# Nanobody substitutions against an acyl carrier protein

Target, an acyl carrier protein from Eubacteriales: MMKTLRERVLQILQEVRHDVDFEKETKLIDDGILDSFDIIAVVSELNENFEIEITADELEPENFNTLDAVVELVESLQ

Starting nanobody (VHH): QVQLQESGGGLVQPGGSLRLSCAASGTPLSPYAAGWYRQAPGKERELVASILVFEGTKYAESVEGRFTISRDNVKNTLYLQMNSLKPEDTAMYYCRDDVSGSWGQGTQVTVSS

In silico complex, binder last:
């Protein structure tokens, strides 16, 4: 059975920060839960795994504050 | 690859001010992480100030309150405003794109009576 897009994104986020409950957090950026180096790592892994290009235009807190927002961002760039 | 060119260094008396500029070309300066570093003779290169995505600006303790980092995205230029300069600020100052690892050539700042 294949993993959903959401499951694949969740796994990537957890590899960067396994101490964070990404299914419950809603202010990953706004509350400083993910730092700049976490975002660099997340973006790099997302670009590589999904063969997409997240650019400066997408670097807005609303795109990264929740798991579902990250999923929507990835989907929009495929 | 981003190419970086620093300018604005020079000789200044203690208590004086300088504004360093770092013009980026080729590709835009990284929106994730960029900063100013310095290296005095016989010392290791050290971080002076950074601009970080979502986190804003960070400063070395030795310069906090005296130096201000900023960027102009239209001009694709990173700045370092240095006020209340001290002899211990004497160093070669480098601009860096912290994602690509690219460095500028450096600009000398000398603070002396």
């Amino acid at each position: 059975m294949m993993k959903t897009l959401r499951e694949r994104v969740l796994q990537i986020l957890q590899e960067v920060r396994h101490d964070v409950d990404f299914e419950k957090e809603t202010k990953l950026i706004d509350d400083g839960i993910l730092d700049s180096f976490d975002i660099i790592a997340v973006v790099s892994e997302l670009n590589e795994n999904f063969e997409i290009e997240i650019t400066a235009d997408e670097l807005e807190p609303e795109n990264f504050n929740t798991l579902d927002a990250v999923v929507e961002l990835v989907e929009s760039l495929q | 690859q981003v190419q970086l060119q620093e300018s604005g260094g020079g000789l200044v008396q203690p208590g004086g001010s300088l504004r360093l500029s770092c013009a980026a070309s080729g590709t835009p300066l990284s929106p994730y992480a960029a900063g100013w570093y310095r290296q005095a003779p016989g010392k290791e290169r050290e971080l002076v100030a950074s601009i970080l995505v979502f986190e804003g600006t960070k400063y070395a303790e030795s310069v906090e309150g005296r130096f201000t980092i900023s960027r102009d995205n239209v001009k694709n230029t990173l700045y370092l405003q240095m006020n209340s300069l001290k002899p211990e600020d004497t160093a070669m100052y480098y601009c860096r794109d912290d994602v690509s690892g690219s460095w500028g050539q450096g600009t000398q700042v000398t603070v002396s009576s």

The site on the target was largely hydrophobic. It comprised a helical face bearing Ser36, Ile39, Ile40, Val43, Ser44 and Asn47, and an adjoining patch that included Ile29, Thr55, Ala56, Leu59, Glu60, Pro61 and Phe64. The nanobody initially engaged it through Pro31 and Tyr32 in CDR1 and Val53, Phe54 and Glu55 in CDR2.

All structures and binding outcomes here were computed, not measured. Numbering runs sequentially along each chain and follows no antibody scheme. Each trial substituted residues in the working design, the best nanobody up to that point, and was compared with it.

## 1. Pro31Ser + Tyr32Ile + Leu52Arg

Pro31Ser + Tyr32Ile + Leu52Arg lowered predicted affinity and was not kept. Binder Pro31 had rested on target Ala56 and Leu59, Tyr32 had covered target Ile39, Ile40, Val43 and Leu59, and Leu52 had grazed target Ser36. The variant could not be placed reliably. Added polarity may have suited this surface poorly, but no single substitution could be blamed.

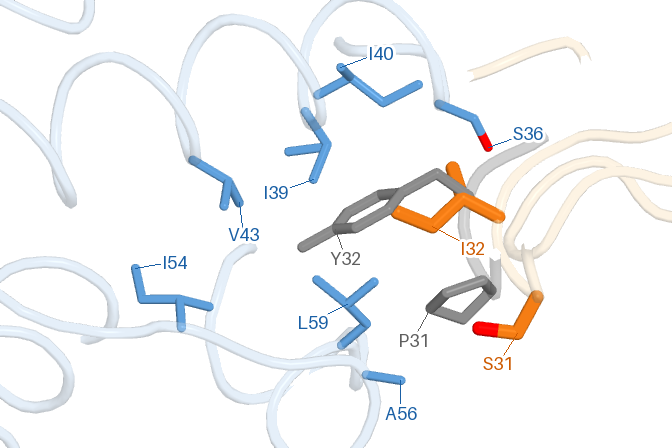
Tyr32Ile and Pro31Ser near target Ile39, Ile40, Val43, Ala56 and Leu59, with old side chains gray, new ones orange and target residues blue. Dashes in these pictures mark polar contacts in a single prediction; the description keeps to bonds found in a majority of the models.

## 2. Glu55Lys

With Glu55Lys, predicted binding was much weaker. Binder Glu55 had lain against target Asp35 and Ser36, hydrogen bonding to the serine's backbone. Lysine might have been expected to relieve repulsion from the aspartate, yet no dependable pose emerged, so the contacts did not explain the loss.

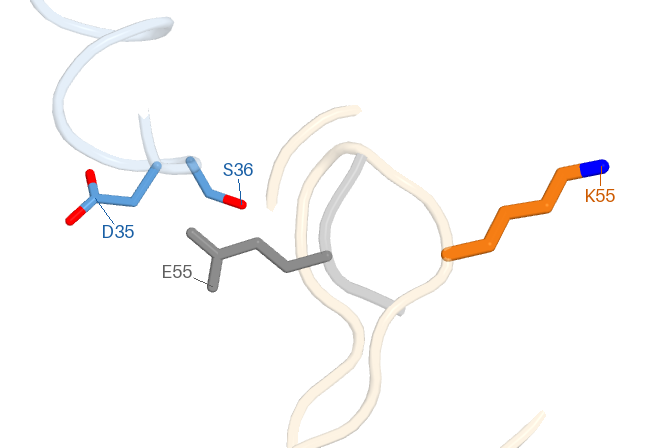
Glu55Lys, overlaid on the earlier pose, beside target Asp35 and Ser36.

## 3. Val99Phe

Val99Phe weakened predicted binding. In CDR3, the valine had only brushed target Ile40. The phenylalanine packed against that residue, but binder Tyr32 lost its contact with target Ile39, suggesting that the ring was accommodated at the expense of neighboring packing.

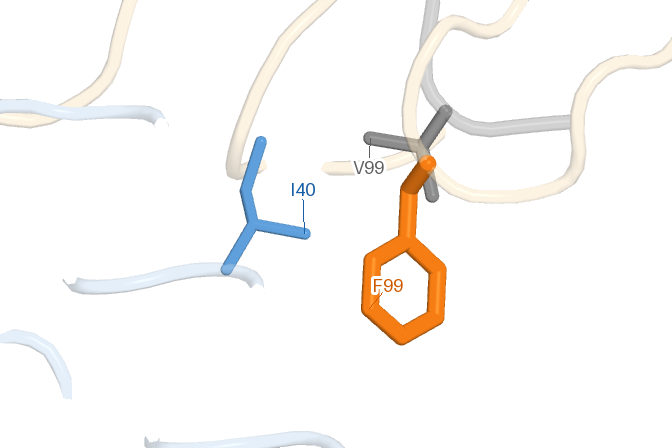
Val99Phe next to target Ile40.

## 4. Ala33Gly

Predicted affinity was far lower with Ala33Gly, and the starting nanobody remained the working design. Binder Ala33 in CDR1 had made only marginal contact with target Ile40, and the variant's placement was uncertain. Glycine allows more backbone freedom, which may have unsettled the loop among these particular neighbors.

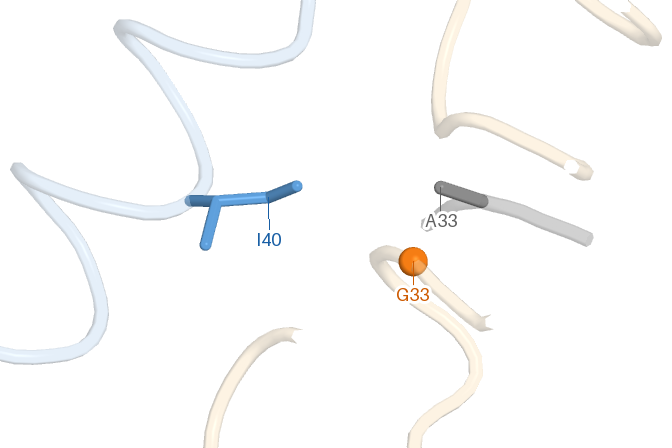
Ala33Gly beside target Ile40.

## 5. Tyr32Ala + Leu52Ile + Glu55Val

Tyr32Ala + Leu52Ile + Glu55Val raised predicted affinity and became the working design. Binder Ala32 kept the tyrosine's contacts with target Val43 and Leu59 but gave up Ile39 and Ile40. Binder Ile52 packed against target Ser36 and Ile40, where leucine had scarcely reached the serine. Binder Val55 stayed on target Ser36, losing the backbone hydrogen bond but also the like charge near target Asp35.

Other contacts shifted too. Binder Pro31, Ala33 and Val99 gained target Thr55, Ile40 and Val43, respectively, while binder Val53 left target Ser36 and Ile39. Less bulk and charge may have let the loops settle differently, although the three contributions could not be separated here.

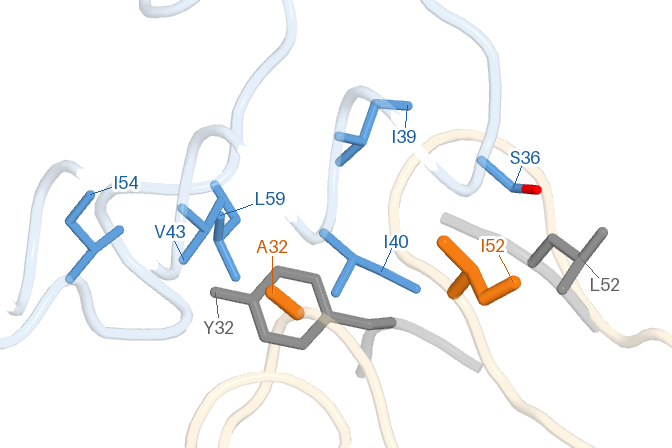
Tyr32Ala and Leu52Ile with target Ser36, Ile39, Ile40, Val43 and Leu59.

## 6. Ala33Gly

Ala33Gly, made in the new working design, strengthened predicted binding and was carried forward. Removing the methyl group left little contact between this position and target Ile40, and binder Asp98 in CDR3 now packed there. The same substitution had been very costly in trial 4, so its effect depended on the surrounding residues. In the rearranged interface, glycine may have made room for CDR3.

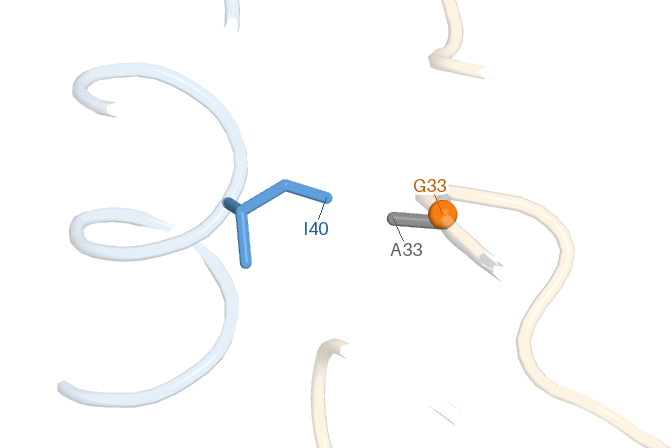
Ala33Gly and target Ile40 in close-up.

## 7. Pro31Val

Pro31Val made predicted binding much weaker. The proline had lain against target Thr55, Ala56 and Leu59, whereas the valine variant had no trustworthy pose. Since valine is also nonpolar, the ring's shape or its restraint on the CDR1 backbone probably mattered.

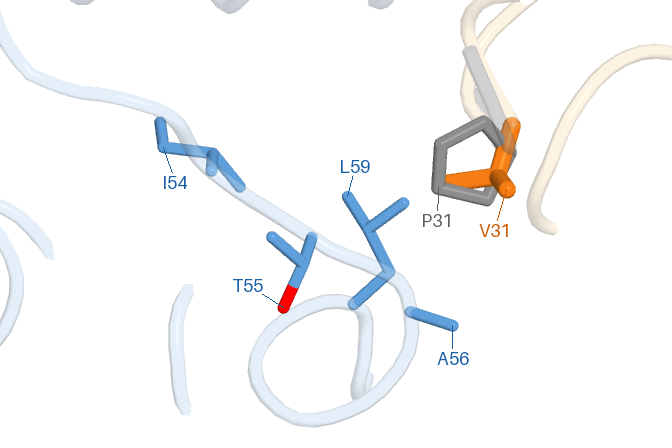
Pro31Val near target Ile54, Thr55, Ala56 and Leu59.

## 8. Pro28Tyr + Ala32His + Gly33Tyr

Predicted affinity fell sharply with Pro28Tyr + Ala32His + Gly33Tyr. Binder Pro28 and Gly33 had only skimmed target Glu53 and Ile40, respectively, and binder Ala32 had sat against target Val43 and Leu59. Three larger side chains may have overcrowded CDR1, but the modelled complex was too uncertain to show this.

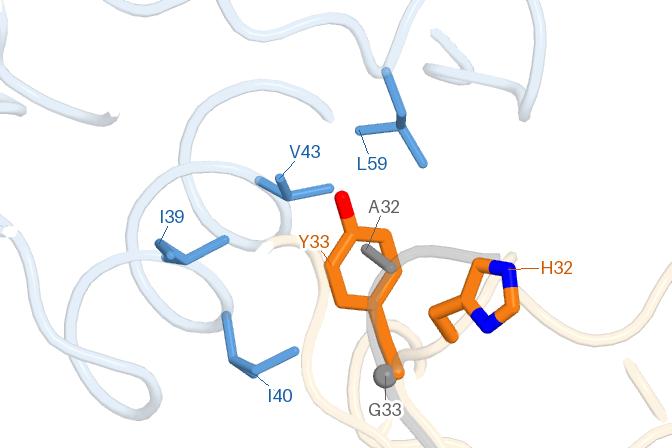
Ala32His and Gly33Tyr, overlaid on the earlier pose, with target Ile39, Ile40, Val43 and Leu59.

## 9. Pro31Ala

Pro31Ala gave lower predicted affinity. Alanine still touched target Ala56 but no longer reached Thr55 or Leu59. Together with the valine result, this suggested that proline fitted the patch in a way that neither a shorter nor a branched side chain reproduced.

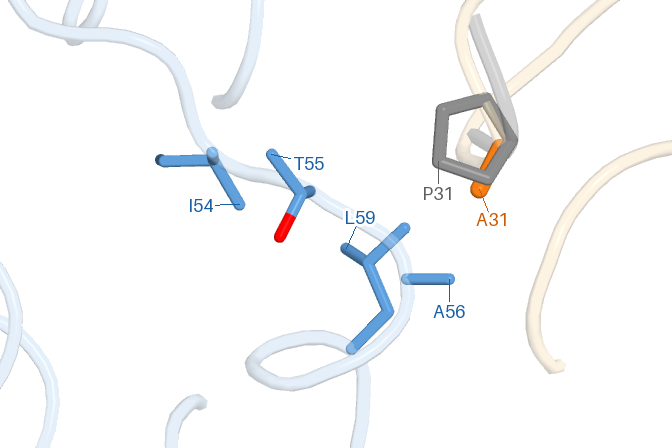
Pro31Ala beside target Thr55, Ala56 and Leu59.

## 10. Thr27Pro + Lys58Arg + Val99Pro

After Thr27Pro + Lys58Arg + Val99Pro, predicted binding was far weaker. Binder Thr27 had made no consistent contact, Lys58 had hydrogen bonded to target Ser36, and Val99 had packed against target Val43 and Ser44, with a backbone hydrogen bond to the latter. Proline restricts the backbone and lacks an amide hydrogen, so it may have disrupted that CDR3 contact. With several changes and no reliable pose, the cause remained open.

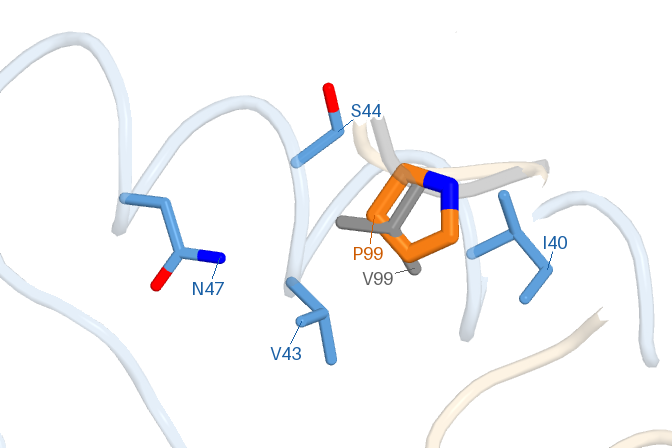
Val99Pro, overlaid on the earlier pose, near target Ile40, Val43, Ser44 and Asn47.

## 11. Ala32Tyr

Ala32Tyr, a return to the starting residue, greatly lowered predicted affinity. Alanine had fitted against target Val43 and Leu59, and with tyrosine the nanobody could not be positioned with confidence. The starting interface had accommodated this ring, but the rearranged one apparently had no room for it.

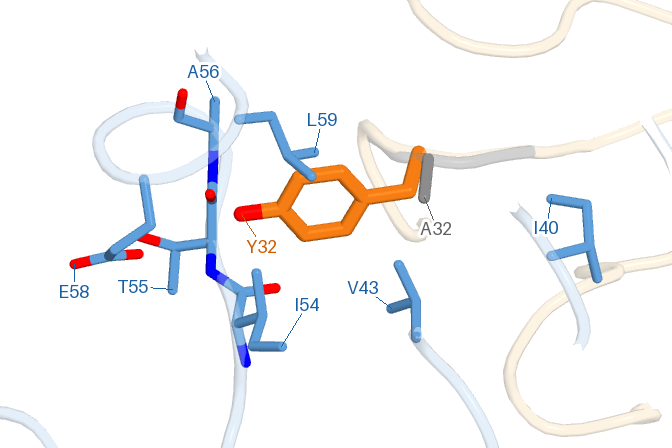
Ala32Tyr, overlaid on the earlier pose, among target Ile40, Val43, Ile54 and Leu59.

## 12. Phe54Tyr

Phe54Tyr left predicted binding much weaker. Binder Phe54 had nestled among target Ile29, Ile39, Leu59, Glu60, Pro61 and Phe64. Tyrosine lost target Phe64 while forming hydrogen bonds to the backbone of Leu59 and Glu60. Elsewhere, binder Ala32 lost target Leu59, and binder Lys58 lost its hydrogen bond to target Ser36. Accommodating the hydroxyl probably shifted the nanobody, at a cost the new bonds did not repay.

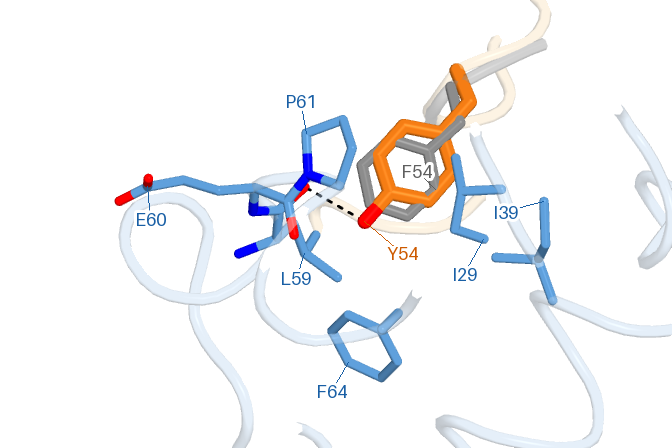
Phe54Tyr among target Ile29, Ile39, Leu59, Glu60, Pro61 and Phe64.

## 13. Phe54Glu

Predicted affinity dropped steeply with Phe54Glu. The ring had occupied the mostly nonpolar pocket around target Ile29, Ile39 and Phe64, and no credible pose was found for its replacement. Burying a carboxylate there, close to target Glu60, would probably be costly.

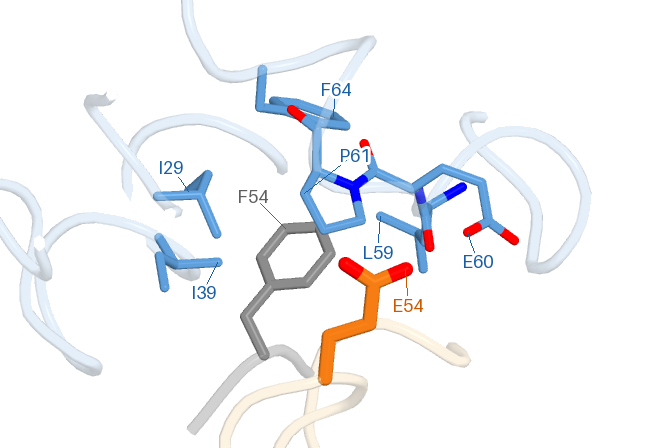
Phe54Glu, overlaid on the earlier pose, with target Ile29, Ile39, Glu60 and Phe64.

## 14. Pro31Ala + Val55Ile + Val99Gly

Pro31Ala + Val55Ile + Val99Gly produced far weaker predicted binding. Binder Pro31 had contacted target Thr55, Ala56 and Leu59, binder Val55 had touched target Ser36, and binder Val99 had met target Val43 and Ser44. The new arrangement was unresolved. Pro31Ala alone had cost less in trial 9, so the other changes probably added to the loss, perhaps by stripping packing from CDR3.

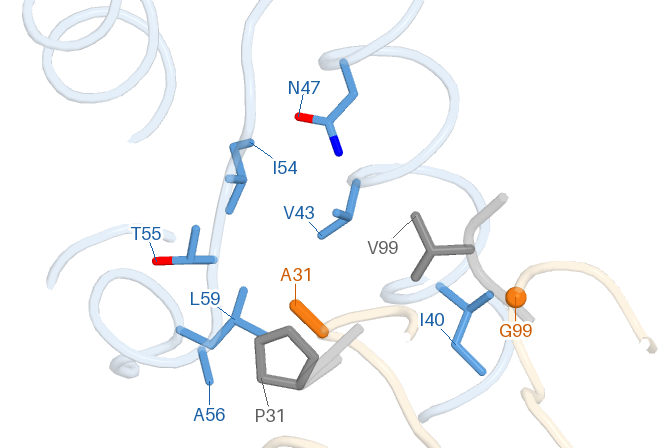
Pro31Ala and Val99Gly with target Ile40, Val43, Thr55, Ala56 and Leu59.

## 15. Phe54Gly

With Phe54Gly, predicted affinity was much lower. Glycine removed the side chain that had reached target Ile29, Ile39, Leu59, Glu60, Pro61 and Phe64, and the variant had no well-defined placement. All three replacements at this position were consistent with a pocket that preferred a wholly nonpolar ring.

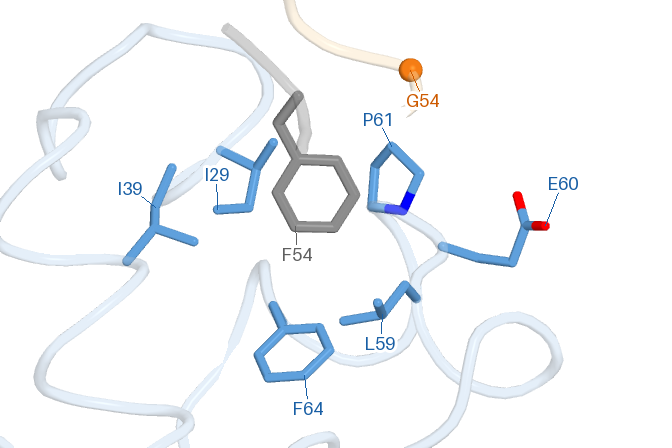
Phe54Gly, overlaid on the earlier pose, near target Ile29, Ile39, Leu59, Pro61 and Phe64.

## 16. Asp98Glu

Asp98Glu gave stronger predicted binding and was kept. Both residues packed against target Ile40, while binder Lys58 lost its hydrogen bond to target Ser36. Glutamate's extra methylene may have suited the isoleucine better, but the contacts alone did not account for the gain.

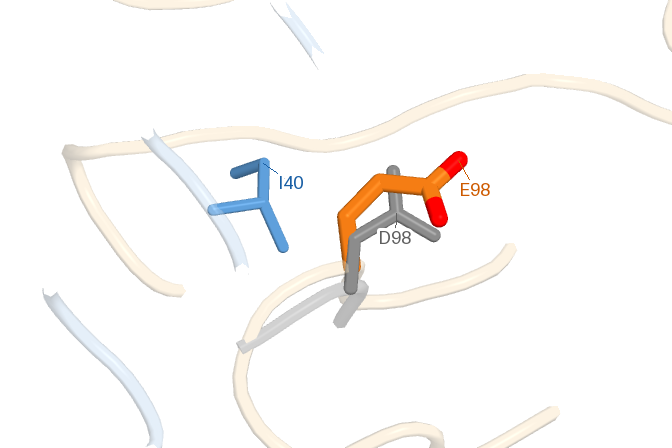
Asp98Glu beside target Ile40.

## The resulting design

The best design carried Tyr32Ala + Ala33Gly + Leu52Ile + Glu55Val + Asp98Glu, from trials 5, 6 and 16. Its predicted affinity was far higher than the starting nanobody's, and its interface was modelled with confidence.

Final sequence: QVQLQESGGGLVQPGGSLRLSCAASGTPLSPAGAGWYRQAPGKERELVASIIVFVGTKYAESVEGRFTISRDNVKNTLYLQMNSLKPEDTAMYYCRDEVSGSWGQGTQVTVSS

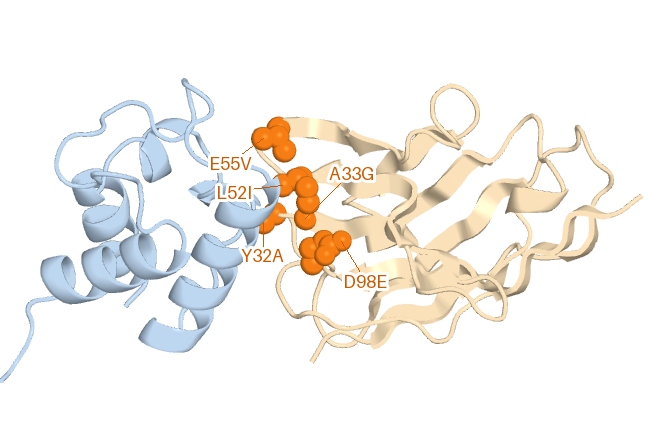
The whole final complex, with the target pale blue, the binder pale orange and side chains that differ from the start as orange spheres.

## What this target wants from a binder

The predictions favored closely fitted nonpolar packing. On the binder, that meant phenylalanine at position 54 for the pocket lined by target Ile29, Ile39 and Phe64, and proline at 31 against target Thr55, Ala56 and Leu59. Valine at 99 met target Val43 and Ser44 and supplied a backbone hydrogen bond.

Binder Ala32, Ile52 and Val55 were favored as a group, covering target Ser36, Ile40, Val43 and Leu59. Glycine at binder position 33 helped only once that group was present, and glutamate was preferred to aspartate at 98, beside target Ile40.

The predictions argued against replacing binder Pro31, adding a hydroxyl or charge at 54 or removing its ring, and placing lysine at 55 or phenylalanine at 99. They also disfavored restoring bulk at 32 once the interface had rearranged. Extra hydrogen bonds and apparently complementary charges did not guarantee higher predicted affinity.